Q: What surface does this nanobody cover on its target, the type IV secretion system putative lipoprotein virB7 from Christiangramia?

The target sequence is: MKKIFFLLISIAVLTSCSDDDDSITDDGTKIIGKWFLIDIRIAGSQNNLSECNQNSYIQFNADNTSKSEFYDDSEGESEVECKLEDSNEGEWKYLGNNRYQIYVPNFGNQTGNVNFVNDTRFIFTSSEIPGGEVVFEK

The starting nanobody is: EVQLVESGGGLVQPGGSLRLSCAASGYTSGIRLMGWYRQAPGKGREFVAAIKRNGEQIYADSVKGRFTISRDNSKNTVYLQMNSLRAEDTAVYYCAAFIRFFFFFAYWGQGTQVTVSS

Here is the predicted structure of the unmutated complex.
Amino acid sequence: MKKIFFLLISIAVLTSCSDDDDSITDDGTKIIGKWFLIDIRIAGSQNNLSECNQNSYIQFNADNTSKSEFYDDSEGESEVECKLEDSNEGEWKYLGNNRYQIYVPNFGNQTGNVNFVNDTRFIFTSSEIPGGEVVFEK
Amino acid sequence: EVQLVESGGGLVQPGGSLRLSCAASGYTSGIRLMGWYRQAPGKGREFVAAIKRNGEQIYADSVKGRFTISRDNSKNTVYLQMNSLRAEDTAVYYCAAFIRFFFFFAYWGQGTQVTVSS
């Protein structure tokens, strides 16, 4: 009982680490996983994606490879068809300070800021595209 | 690869009009969005207007009601009709083409100067 109470008194040391998680190492691994495209925002305009577009994703792997698929609606019939438009294998690199470089063959490098809103959502921005935001979710 | 050629800039008096054009060539089938940014002296580049392949238009608040963006899909060309021009519209106007929404893979034109001066 005495040892357990002593550990509880030490909780203050643990609470000092409330913002400690992955930021201490700053290795950029929070991006690892499969993230679905939820929204694109330009100058405050929201909801610029169809339900079909939201099947699109990018997967970041621990070996610094990536895989992405983009889905889009097919037009011209009375029925909307959701089709895979692009599939790519690429690479990613963490540049520090929440900045990432993402390489896609045939399109080159895209460098931008990744803001992790929470554990399941991030927003990508680039200084080359002011007012543009791309929203991803697990 | 996408190439963008802008035209239509020039000198105009306040209250006047200009029409900018941007013709795209190369890998144009992948373009989802085309539009315009501008950069005034001493300022950063700012969004002006964009148009989706389906014709949906997006405008910055500063140009709503004065500028109209349109698209001629047969020519892969986007137009910016600028009416009621003001001195603060003076800038270099850049055409942009966006291949993929989720990473902003963008191509840029060389820019065309618009000067609004009496």

A: It covers a largely hydrophobic face of strands and neighboring loops. With each chain numbered sequentially, the binder's CDR3 phenylalanines, Phe101 to Phe105, meet target residues including Ile40, Phe70, Phe107 and Phe136. CDR2 lies by the target's Ser45 and Asn48, and the framework reaches its Pro130. Every structure here, like every gain, loss or lack of effect, is a computed estimate rather than a measurement.

Q: What do F101L, F102Y and F104H do in CDR3?

A: Predicted binding is essentially unchanged, so the start remains the parent sequence. The binder's Tyr102 adds hydrogen bonds to the target backbone at Glu69 and Phe70, but Leu101 and His104 leave the area around target Ile40 for Phe107. Gains and losses may cancel.

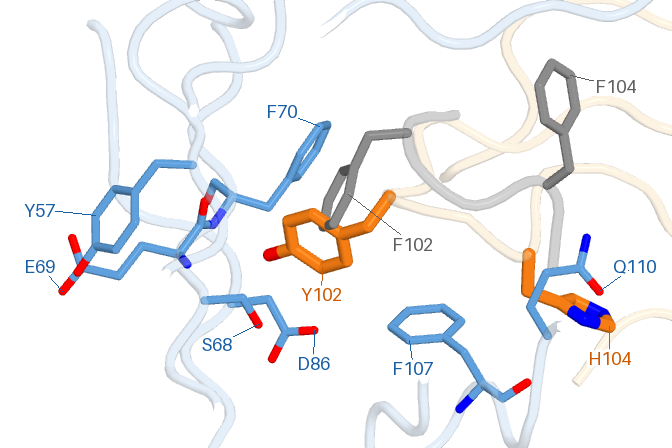
F102Y and F104H are shown with old side chains gray, new ones orange, and target residues, including Glu69, Phe70 and Phe107, blue. The close-ups each come from a single predicted structure, whose polar contacts are dashed; a bond that most other predictions lack is treated as absent in the text.

Q: What about R32Y, F102I and F103L?

A: This design is computed to be favorable and becomes the parent sequence. In CDR1, Tyr32 trades a salt bridge with target Asp72 for contact with Asn48. Binder Ile102 settles against the target's Leu37, Ser56, Tyr57 and Phe136, while Leu103 reaches its Gln110 and Phe124. Smaller aliphatic side chains may fit these strands better, though no edit can be credited alone.

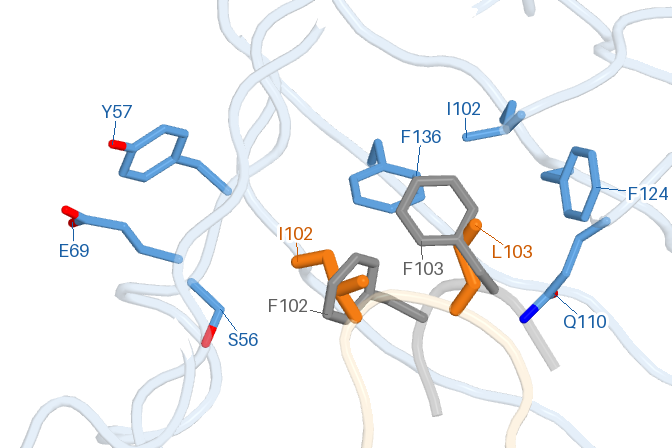
F102I and F103L appear with target Ser56, Tyr57, Phe124 and Phe136.

Q: How do L33K, F98V and F104L fare?

A: They are strongly disfavored by the calculation and dropped. The original residues all touch target Ile42, and both phenylalanines also meet Ile129. Adding charge while shrinking side chains may disrupt this hydrophobic patch, but the variant has no reliable placement from which to judge.

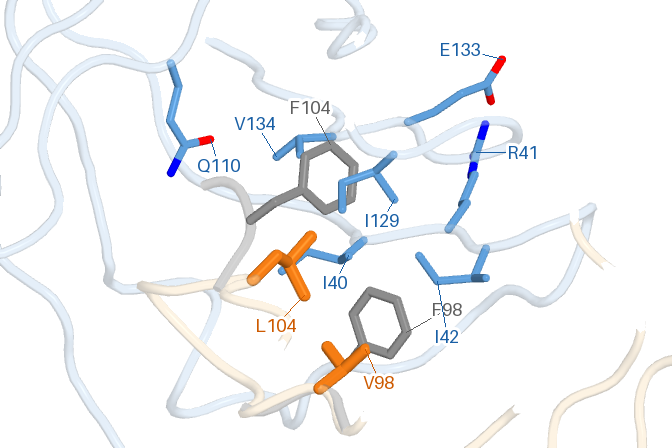
F104L and F98V are overlaid on the parent's pose near target Ile40, Ile42 and Ile129.

Q: And Y32H, I58E and F98I?

A: Predicted binding is greatly reduced, and the parent sequence stays. Glu58 in CDR2 gains a hydrogen bond to target Ser45, but His32 has no stable partner and Ile98 only grazes the target's Ile42 and Ile129. The lost aromatic contacts plausibly outweigh the new bond.

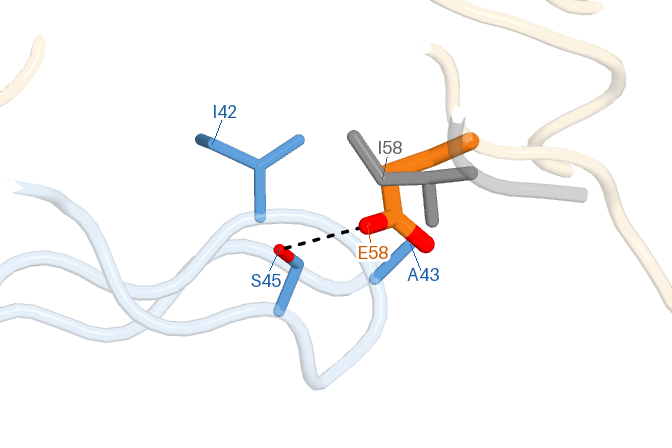
I58E is drawn beside target Ile42, Ala43 and Ser45.

Q: What does R100L do alone?

A: It is predicted to be harmful and is not kept. Binder Arg100 hydrogen-bonds to the target's Asn48 backbone and lies against Leu49 and Phe70; leucine touches Ile40 instead. Binder Arg53 gains a salt bridge to target Asp72, but Ile58 loses target Ser45. In this setting, the exchange apparently costs more than it returns.

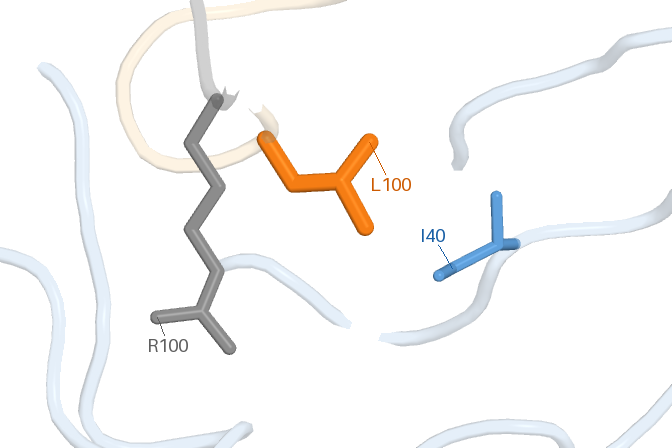
R100L is shown by target Ile40, with the old binder overlaid on the new pose.

Q: What follows from K52N, F101E and L103T?

A: The combination is computed to be unfavorable and is set aside. Asn52 loses lysine's hydrogen bonds to target Gln46 and Asn48, Glu101 brings a negative charge near target Asp86, and Thr103 gives up most of leucine's hydrophobic contact. Any of these could contribute.

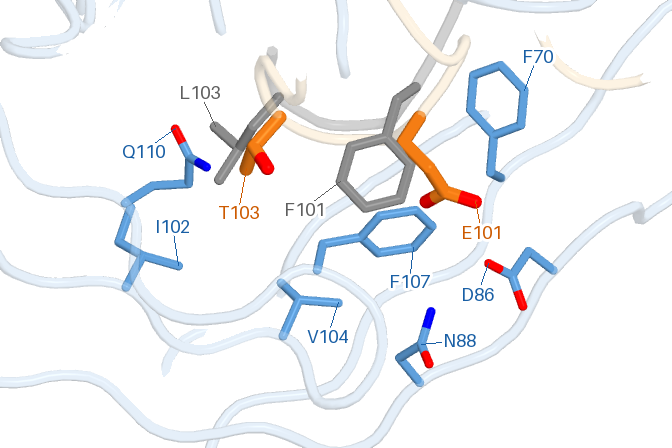
F101E and L103T appear with target Phe70, Asp86, Phe107 and Gln110.

Q: What about I58L, F101L and L103I?

A: Predicted binding is sharply reduced, so none carries forward. Binder positions 58 and 103 keep their partners, and although Leu101 loses target Val104, binder Phe105 picks it up. The contacts do not explain so large a drop.

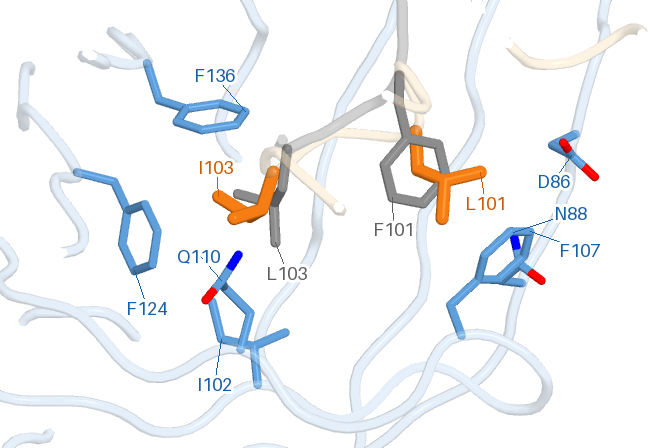
L103I and F101L are drawn with target Phe107, Phe124 and Phe136.

Q: How does the design with R100A, F101L and F104H compare?

A: It is predicted to be very harmful and is discarded. Ala100 cannot make arginine's hydrogen bond to target Asn48. His104 retains only target Ile129 and Val134 from phenylalanine's broad, mostly hydrophobic site. The binder also shifts, and its Ile102 loses target Tyr57 and Phe136, which new contacts elsewhere apparently cannot offset.

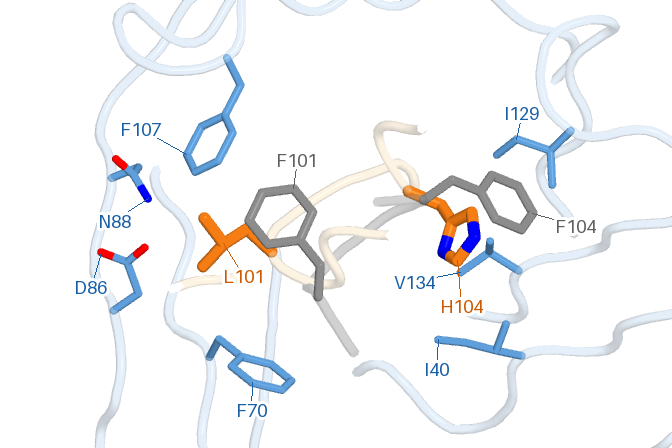
F104H and F101L are shown with target Phe70, Phe107, Ile129 and Val134.

Q: And I102Y by itself?

A: The calculation disfavors it, so isoleucine stays. Tyrosine leaves the target's Leu37, Ser56, Tyr57 and Phe136 for Phe70, and neighboring binder Leu103 loses target Gln110 and Phe124. The ring may be too bulky for isoleucine's site.

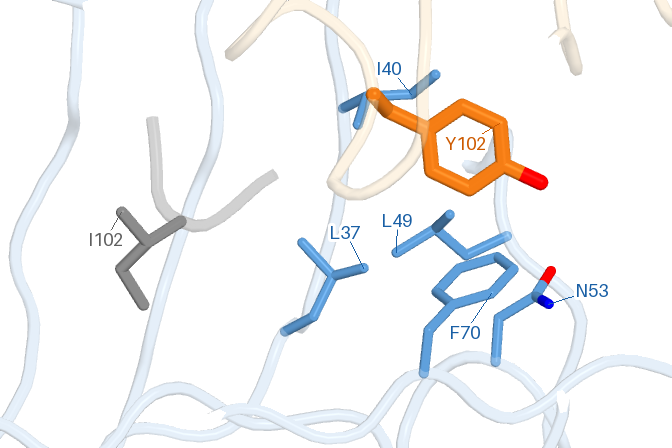
I102Y appears near target Leu37 and Phe70, with the old binder overlaid on the new pose.

Q: What happens with L33A, R100L and F104L?

A: Predicted binding is improved, giving a new parent sequence. Ala33 only brushes target Ile42, Leu100 meets target Ile40 and Phe70, and Leu104 keeps target Ile129 and a backbone hydrogen bond to Gln110. Binder Arg53, Ile99 and Phe105 gain the target's Asp72, Phe107 and Val104, respectively. Since R100L alone is unfavorable, the smaller residues at 33 and 104 may let the loop accommodate it differently.

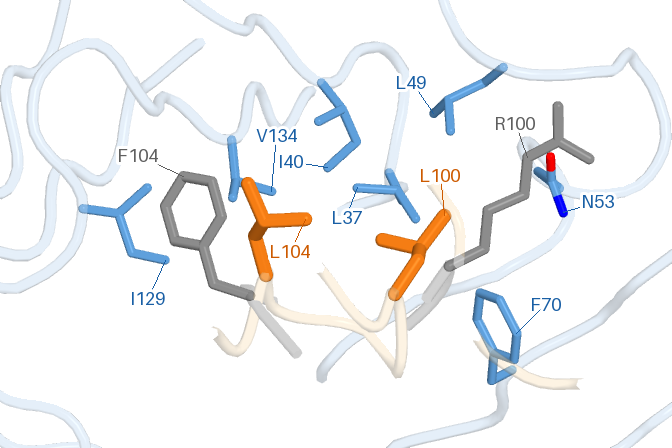
F104L and R100L are drawn with target Ile40, Phe70 and Ile129.

Q: What about F98K, F101G and F105P?

A: They are computed to be highly unfavorable and are not adopted. They remove rings that cover the target's Ile129, Val104 and Phe107. No dependable binding arrangement emerges, so blaming lost hydrophobic contact or an altered loop shape is only inference.

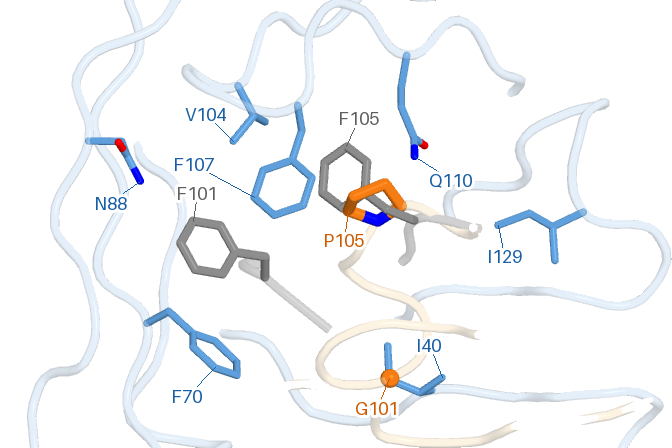
F105P and F101G are overlaid on the parent's pose near target Val104, Phe107 and Gln110.

Q: How does I102L fare?

A: Predicted binding is reduced, and the parent sequence stands. Leucine touches the same target residues as isoleucine: Ser56, Tyr57, Ile58, Ser68 and Phe136. Binder Tyr32 loses its hydrogen bond to the target's Asn48 backbone. Side-chain branching may matter, but the local contacts do not show why.

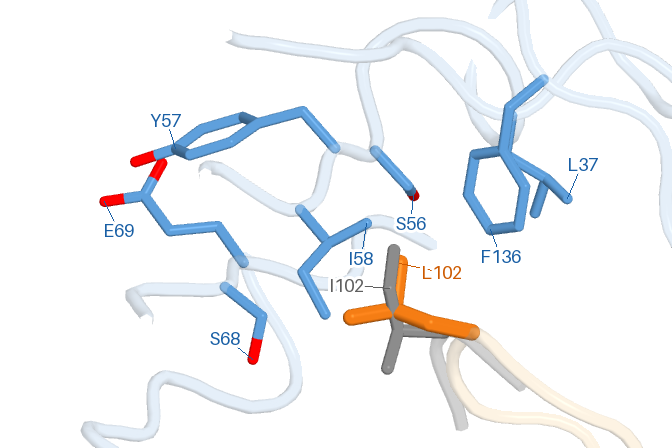
I102L is shown among target Ser56, Tyr57, Ile58, Ser68 and Phe136.

Q: And F101L, I102P and F105I?

A: These are predicted to be harmless but bring no clear gain, so they are not kept. Pro102 occupies much of isoleucine's site, and Ile105 retains target Phe107 and Gln110. Leu101 gains a backbone hydrogen bond to target Ser68 while Leu104 loses its bond to target Gln110, perhaps an even trade.

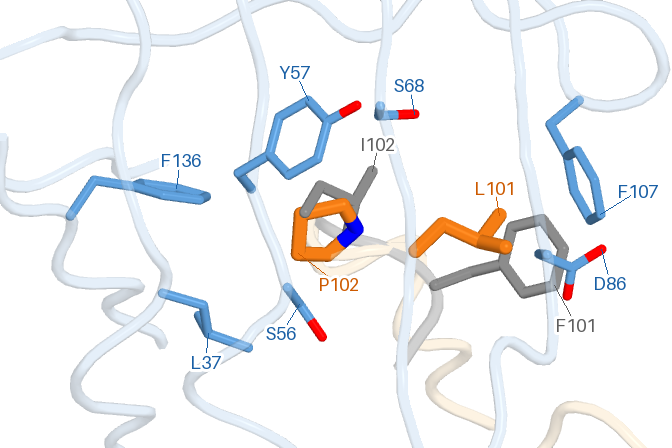
I102P and F101L appear with target Tyr57, Ser68, Phe107 and Phe136.

Q: What does F101P do alone?

A: Predicted binding is about unchanged, and the parent sequence stays. Proline keeps target Phe107 while losing Asp86 and Val104, suggesting that the ring at binder position 101 contributes little overall.

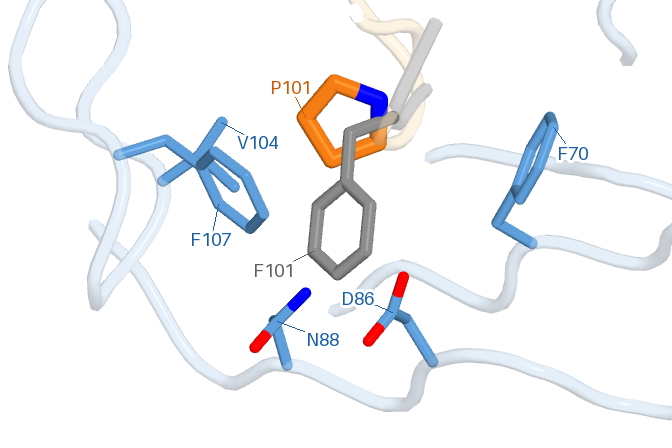
F101P is drawn near target Asp86, Val104 and Phe107.

Q: What about Y32R, F101L and I102P?

A: This design is disfavored by the calculation and dropped. Arg32 regains the salt bridge to target Asp72 but gives up Ile40 and Asn48, and binder Lys52 loses its hydrogen bond to that asparagine. Leu101 and Pro102 sit much as they do in the neutral design with F105I, which casts suspicion on Y32R without isolating it.

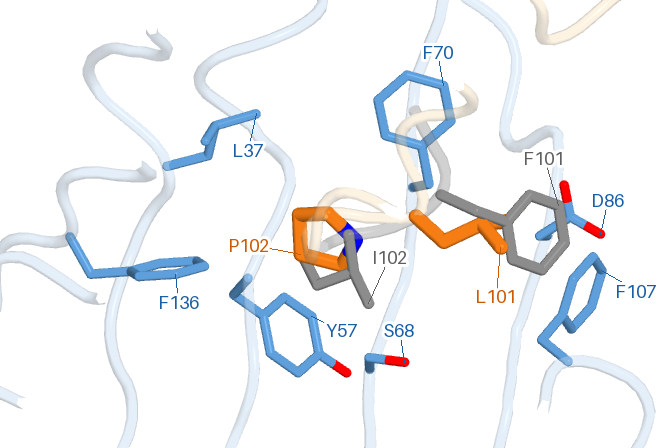
I102P and F101L are shown with target Leu37, Tyr57, Asp86 and Phe107.

Q: And F101G by itself?

A: It is predicted to be helpful and joins the parent sequence. Glycine gives up the target's Asp86, Val104 and Phe107 and merely skims Leu37, Ile40 and Phe70. Binder Leu103 gains target Val134, while Leu104 loses its backbone bond to target Gln110. Since proline here is neutral, the benefit may come from glycine's backbone freedom more than from removing the ring.

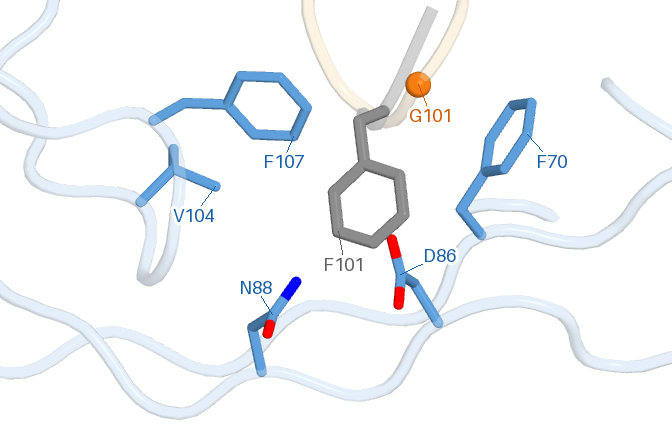
F101G appears with target Phe70, Asp86, Val104 and Phe107.

Q: What comes of A33W, I102F and L104E?

A: Predicted binding is much reduced, so the edits are discarded. Trp33 rests against target Ile42, but Phe102 loses the target's Ser56, Tyr57 and Phe136. Glu104 puts a charge against the target's nonpolar Ile40 and Val134, where shedding water is probably costly.

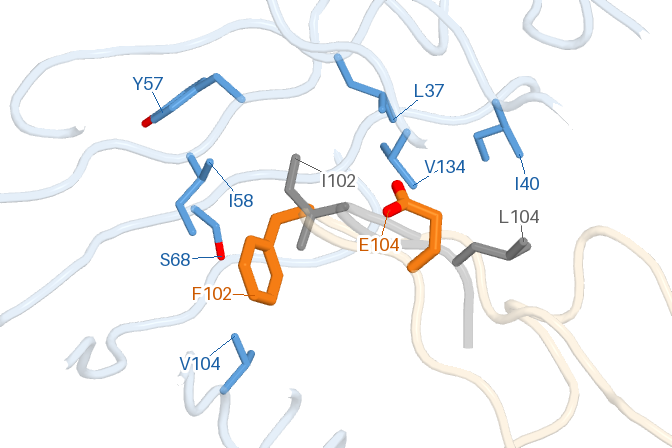
I102F and L104E are drawn with target Ile40, Ile58, Ser68 and Val134.

Q: How about G101F, L104M and F105L?

A: They are computed to be strongly unfavorable and are not kept. Phe101 returns to target Val104 and Phe107, Met104 loses target Ile40 and Ile42, and Leu105 loses target Val104 and Gln110. Undoing the glycine edit and thinning these contacts may both contribute.

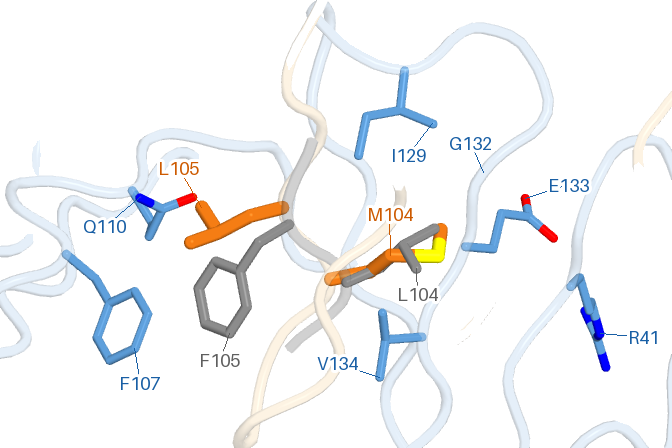
L104M and F105L are shown with target Phe107, Gln110, Ile129 and Gly132.

Q: Which design is best overall?

A: It carries R32Y, L33A, R100L, F101G, F102I, F103L and F104L. Its predicted binding is greatly improved over the start, and its interface is modelled with confidence.

Its sequence is: EVQLVESGGGLVQPGGSLRLSCAASGYTSGIYAMGWYRQAPGKGREFVAAIKRNGEQIYADSVKGRFTISRDNSKNTVYLQMNSLRAEDTAVYYCAAFILGILLFAYWGQGTQVTVSS

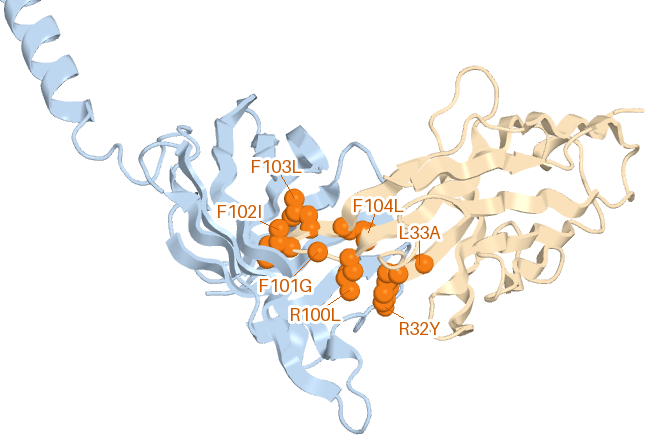
The whole final complex shows the target pale blue, the binder pale orange, and side chains that differ from the start as orange spheres.

Q: What does this target want from a binder?

A: The predictions favor a hydrophobic CDR3 with an aliphatic center. Binder Ile102 fits by target Tyr57 and Phe136, Leu103 by target Val134 and Phe136, and Leu100 and Leu104 around target Ile40, with glycine preferred at binder position 101. On the flanks, the binder's aromatic Phe98 and Phe105 cover target Ile129 and Phe107, while its Tyr32 and Lys52 hydrogen-bond to target Asn48. Framework Tyr37 bonds to the target's Pro130 backbone.

The predictions disfavor tyrosine or leucine in place of binder Ile102, as well as designs that put charge on the hydrophobic patches or an acid near target Asp86. Much of this evidence comes from combined edits, and as R100L shows, an edit that is unfavorable alone can belong to a favorable combination.